Student: The target is an XRE family transcriptional regulator from Conexibacter.

Target sequence: MRVRRARRQPIGPTYITFGRTIRELRVRRGLSQEQLGLHGGLHRNYVASIERGEINPTLRTMLRLQRGLDFPLSEIVLLFDQRRDEGDRP

Starting binder: MSLFERLSPSVRADFRRAARAHRRAKRRGTFLPRIERQDALMFIQHYGSLGGVSRDEIVAEIVKTFPDIDVASLRRLVDEYMPGDDDE

Backbone model:
């Protein structure tokens, strides 16, 4: 039996989907990770880590993402919910 | 195991790059008691997301990297940019 210490990786499917949602919205706005970060007060490496699903975003981080993307938080969450449901499509 | 060692390899590389740039500025005689805002955000947000990390631990780790830094200024940046554990 092998026991492995957890490595720095995506937290899980929920956070991967959230990160993909953020990336999708950033790309729609034509923003680089650096530009999103500058507008929201987040470092570009941290934005990249969020997009890879490596970060459990706090409410504060979600509000910074919302400011950086210039989207209402409700619209971010709606798209996130839609992307979570896509695995059920025929 | 230090906070630095808990970071991903790519993040560690960026931290090392920032530390080298700071040492070069110090050797040129440019007195910079403040961390650059972008480097501060990088350190604070990544360290603050590791889990089980206090503000004091983040300040201490950054001071190891930038021993000349104005700690009061650093603490203000930690208060503003910490991903959680703040008055919200």
């Amino acid at each position: 039996m092998r026991v492995r210490r957890a490595r720095r990786q995506p937290i899980g499917p929920t956070y991967i989907t959230f990160g993909r949602t953020i990336r999708e919205l950033r790309v729609r706005r034509g923003l680089s990770q650096e530009q999103l970060g500058l507008h929201g007060g987040l470092h570009r490496n941290y934005v990249a880590s969020i997009e890879r699903g490596e970060i459990n975003p706090t409410l504060r981080t979600m509000l910074r993402l919302q400011r950086g993307l210039d989207f209402p938080l409700s619209e971010i969450v709606l798209l996130f919910d839609q992307r979570r449901d896509e695995g059920d499509r025929p | 195991m230090s906070l630095f060692e808990r970071l991903s390899p790519s993040v560690r590389a960026d931290f090392r790059r920032a530390a080298r740039a700071h040492r070069r500025a110090k050797r040129r005689g440019t007195f910079l008691p403040r961390i650059e805002r972008q480097d501060a955000l990088m350190f604070i947000q990544h360290y603050g997301s590791l889990g089980g990390v206090s503000r004091d631990e983040i300040v201490a780790e950054i001071v190891k990297t930038f021993p000349d830094i104005d700690v009061a200024s650093l603490r203000r940046l930690v208060d503003e940019y910490m991903p959680g554990d703040d008055d919200e």

Tutor: Every structure and binding outcome here is computed rather than measured.

Student: Binder His46, in helix 2, packs against target Tyr46. Is the target predicted to be bound less tightly after H46S?

Tutor: Yes, far less tightly. No reliable bound arrangement emerges. Serine is probably too small to cover the tyrosine ring.

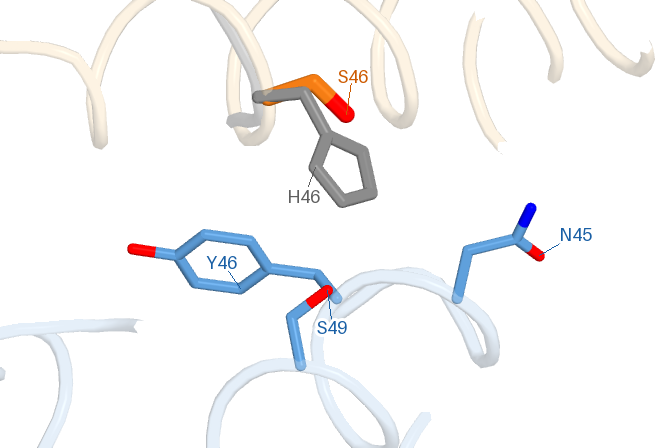
H46S overlaid on the parent's pose near target Asn45, Tyr46 and Ser49, with the old side chain gray, the new one orange and target residues blue. The close-ups each come from a single predicted structure, whose polar contacts are dashed; the discussion ignores those that don't recur across predictions.

Student: Binder Leu41, also in helix 2, grazes target Gly41, Leu42 and His43. I only want mutations predicted to improve binding. Does L41H qualify?

Tutor: It doesn't; predicted binding drops sharply, and the binder's placement becomes uncertain. Such light contacts hardly explain that, though a polar ring may fit poorly here.

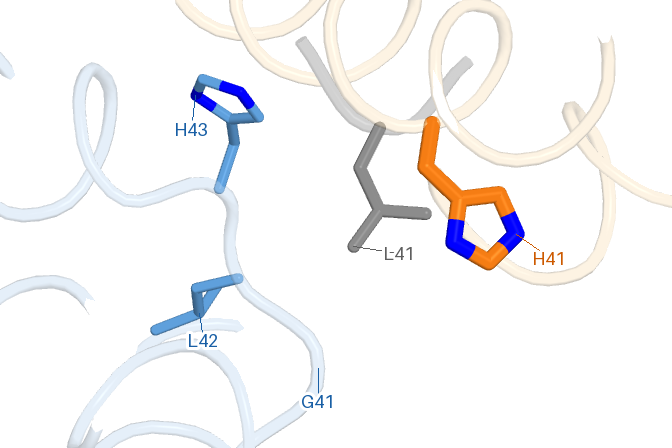
L41H overlaid on the parent's pose near target Gly41, Leu42 and His43.

Student: Binder Tyr81, in helix 4, rests on target Gly41 and Arg64. What is the predicted impact of Y81V?

Tutor: Binding strength decreases greatly, with no dependable docking. Valine likely cannot replace a broad ring lying against glycine and arginine.

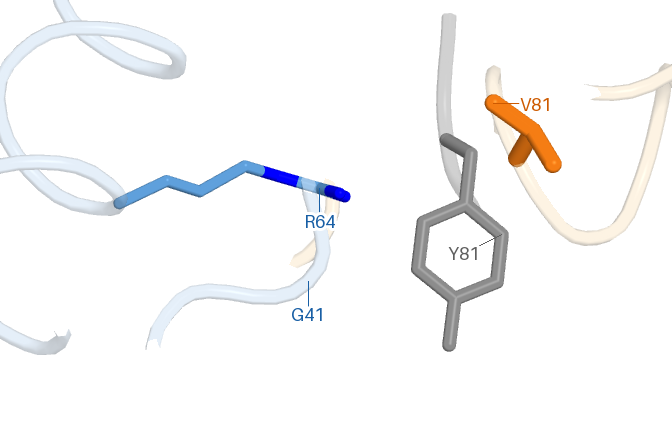
Y81V with target Gly41 and Arg64.

Student: Back to binder His46, on target Tyr46. Should we expect looser binding after H46F?

Tutor: No, tighter. Phe46 packs against target Asn45 and Ser49 as well as Tyr46. A larger, nonpolar ring seems to cover this helical surface better. This design becomes the parent.

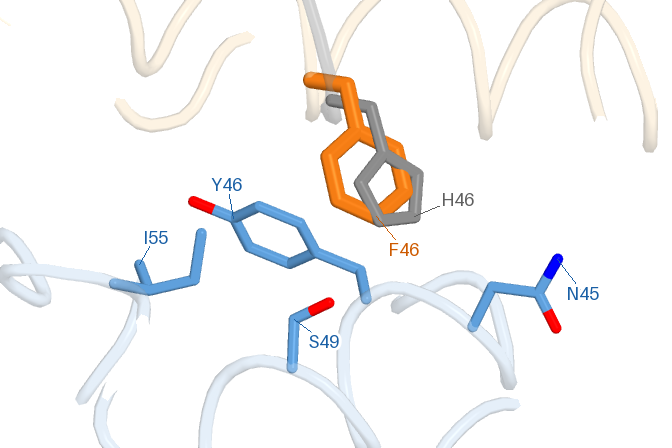
H46F with target Asn45, Tyr46, Ser49 and Ile55.

Student: Binder Arg76, in helix 4, has no consistent target contact. Does R76E qualify as a predicted improvement?

Tutor: It doesn't; binding is about flat. Glutamate finds no steady partner either, which probably explains why reversing the charge matters little. We keep Arg76.

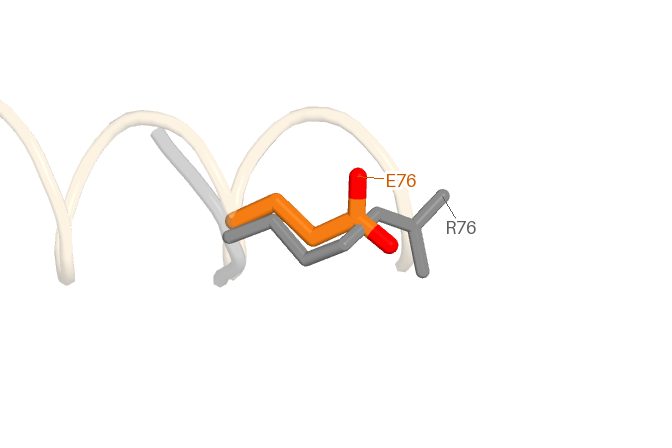
R76E, with no target residue close enough to draw.

Student: In this parent, binder Leu41 leans on target Leu42. How does L41N affect modelled binding?

Tutor: It weakens greatly. Asn41 only skims target Gly41, Leu42 and His43, and binder Tyr81 loses its packing on target Arg64. Leucine's nonpolar bulk may help seat the surrounding interface.

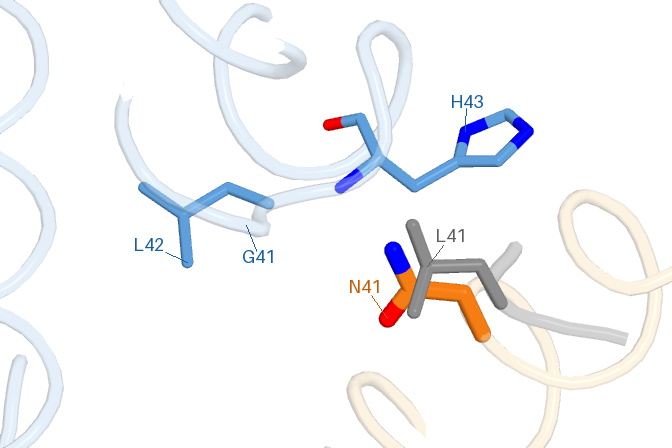
L41N with target Gly41, Leu42 and His43.

Student: Binder Gln45, in helix 2, hydrogen-bonds to the backbone of target Gly41 and His43 and packs against Leu42 and Tyr46. Does Q45F loosen predicted binding?

Tutor: Yes, drastically, leaving no trustworthy complex. Phenylalanine has no polar group to make those hydrogen bonds, which is the likely cause.

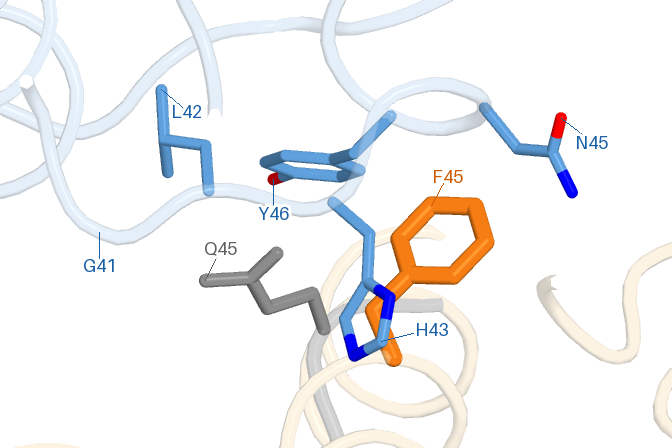
Q45F with target Gly41, Leu42, His43, Asn45 and Tyr46.

Student: Binder Leu32 lies in a loop, without lasting target contact. Does L32S make the cut for better predicted binding?

Tutor: It does; binding goes up. Ser32 makes no steady contact either, but binder Met42 picks up packing on target Asn45. The effect looks indirect, and the contacts don't reveal how it arises. The parent now carries H46F+L32S.

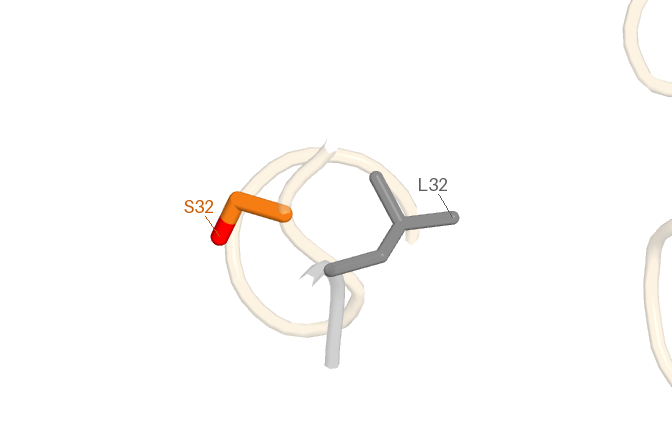
L32S, with no target residue close enough to draw.

Student: Binder Glu80, in helix 4, holds target Arg64 through a salt bridge and a backbone hydrogen bond. What is the computed effect of E80S?

Tutor: Binding strength falls steeply. Ser80 only brushes target Arg60 and Arg64, and the binder shifts. Its Arg55 moves away from the like-charged target Arg60, but that relief apparently cannot offset losing the salt bridge.

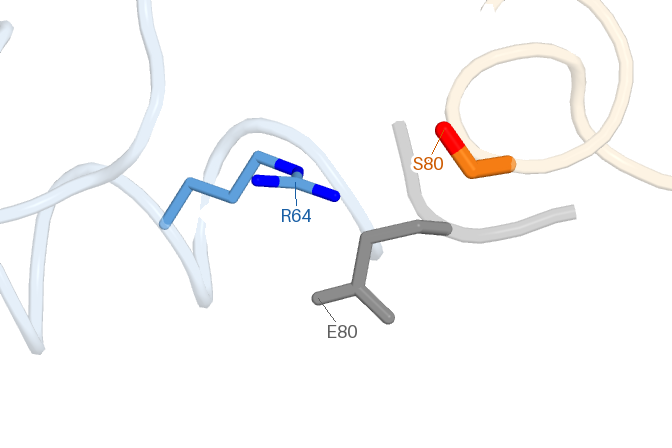
E80S with target Arg64.

Student: Next door, binder Asp79 has only marginal contact with target Arg60. Is binding expected to be weaker after D79N?

Tutor: No, about equally tight. Asn79 makes a backbone hydrogen bond to target Arg60, but an added contact need not bring a net gain. The parent keeps Asp79.

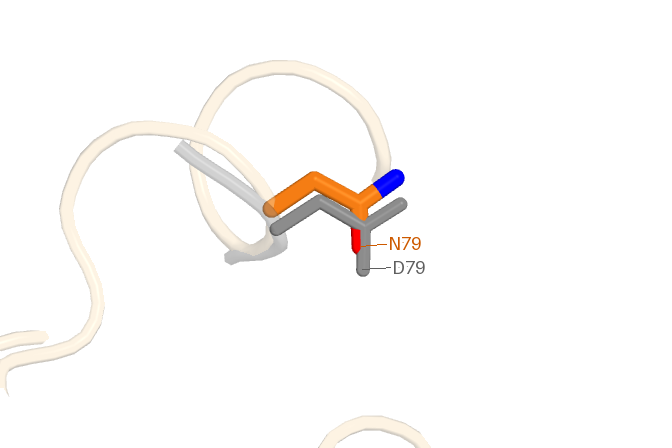
D79N, with no target residue close enough to draw.

Student: Binder Tyr81 still lies against target Gly41 and Arg64. Would Y81G count as a predicted gain?

Tutor: No; binding goes down. Gly81 scarcely reaches target Arg64, and binder Glu80 loses its salt bridge to that residue. The ring may help hold the arginine in position.

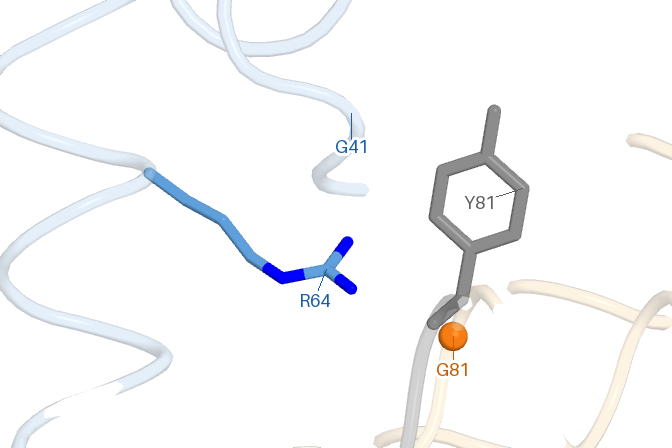
Y81G with target Gly41 and Arg64.

Student: Binder Phe46 now covers target Asn45, Tyr46, Ser49 and Ile55. What does F46K do to predicted binding?

Tutor: It decreases greatly, and no clear binding mode remains. A flexible, charged lysine is presumably a poor match for this uncharged patch.

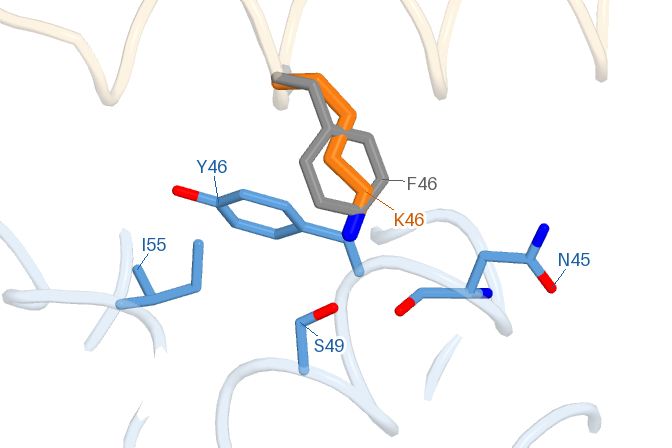
F46K overlaid on the parent's pose near target Asn45, Tyr46, Ser49 and Ile55.

Student: Take binder Tyr81 again, on target Gly41 and Arg64. Will modelled binding be less tight after Y81S?

Tutor: Yes, much less. Ser81 just grazes target Arg60 and Arg64. Binder Glu80 loses its salt bridge, Met82 loses its backbone hydrogen bond to target Arg60, and binder Arg55 moves away from that arginine. Valine, glycine and serine all lack the ring, which suggests it matters, though why glycine costs less is unclear.

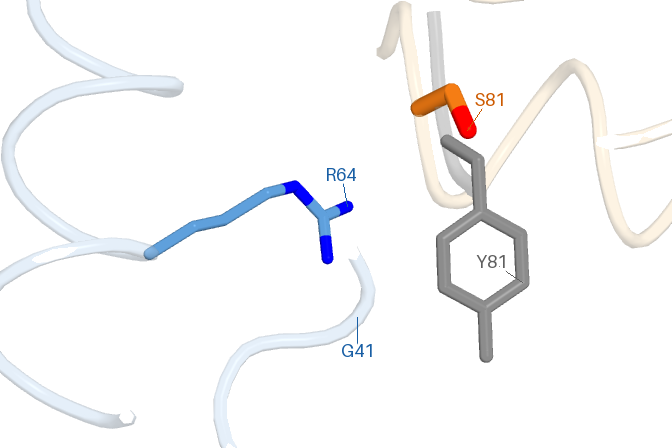
Y81S with target Gly41 and Arg64.

Student: Binder Gln45 retains its bonds to the target's Gly41 and His43 backbone. Does Q45F qualify as a predicted improvement in this parent?

Tutor: It doesn't; binding again plunges, without a well-defined complex. L32S evidently cannot compensate for removing the amide.

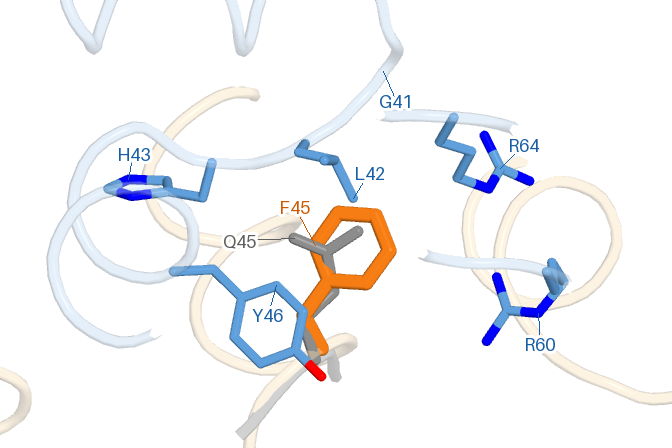
Q45F with target Gly41, Leu42, His43, Tyr46, Ror60 and Arg64.

Student: What impact is predicted for F46A, at the binder ring covering target Asn45, Tyr46, Ser49 and Ile55?

Tutor: Binding strength decreases sharply, and the binder cannot be placed reliably. Alanine is nonpolar but tiny, so this site appears to need a broad surface too.

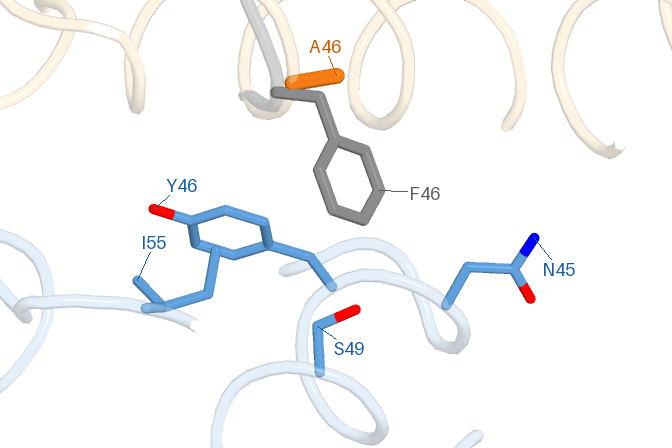
F46A overlaid on the parent's pose near target Asn45, Tyr46, Ser49 and Ile55.

Student: Consider binder Gln45 and its bonds to the target's Gly41 and His43 backbone. Is the predicted hold weaker after Q45E?

Tutor: Yes, far weaker, with no convincing docked structure. Glutamate has nearly the same shape but is charged and, like phenylalanine, cannot donate a side-chain hydrogen bond. The target's backbone carbonyls probably need that donor.

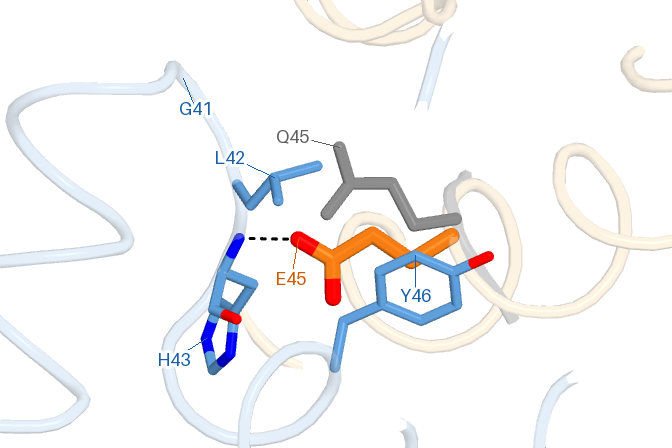
Q45E with target Gly41, Leu42, His43 and Tyr46.

Student: Binder Leu41 now packs against target His43. Does L41Y earn a place by improving predicted binding?

Tutor: No; binding drops heavily. Tyr41 keeps no steady contact, and the binder moves. Binder Ser49 trades its hydrogen bond to target Tyr46 for packing, and Glu80 loses its salt bridge. Binder Tyr81 gains a backbone hydrogen bond to target Arg60, while binder Arg55 leaves that arginine. Histidine, asparagine and tyrosine all differ from leucine in shape and polarity, so either could be responsible.

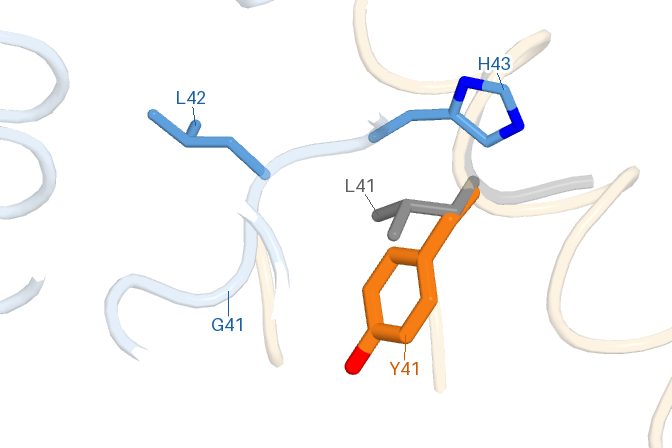
L41Y with target Gly41, Leu42 and His43.

Student: Which design comes out best overall?

Tutor: H46F+L32S. It is predicted to bind far better than the starting design, with a confidently modelled interface.

Its sequence is: MSLFERLSPSVRADFRRAARAHRRAKRRGTFSPRIERQDALMFIQFYGSLGGVSRDEIVAEIVKTFPDIDVASLRRLVDEYMPGDDDE

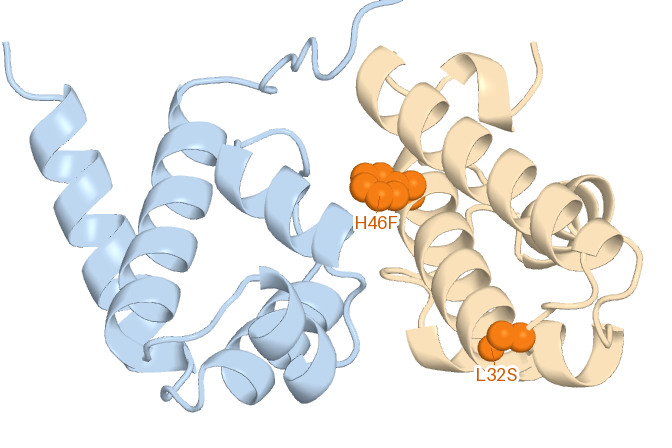
The final complex, with the target pale blue, the binder pale orange and the side chains that differ from the start as orange spheres.

Student: What does this target want from a binder?

Tutor: In binder helix 2, the predictions favor leucine at 41 beside the target's Gly41 to His43 loop, glutamine at 45 bonding to that loop's backbone, and phenylalanine at 46 over target Tyr46 and its neighbors. In helix 4, they favor an acidic Glu80 and an aromatic Tyr81 working together on target Arg64. Serine is preferred to leucine at binder position 32, for unclear reasons.

Binder Asp14, Met42, Ser49, Met82 and Pro83 also make contacts, but their importance is untested. The mutations at binder positions 76 and 79 change little.

The predictions argue against polar or aromatic replacements at binder position 41, losing the amide at 45, small or charged side chains at 46, removing the charge at 80, and shrinking the ring at 81.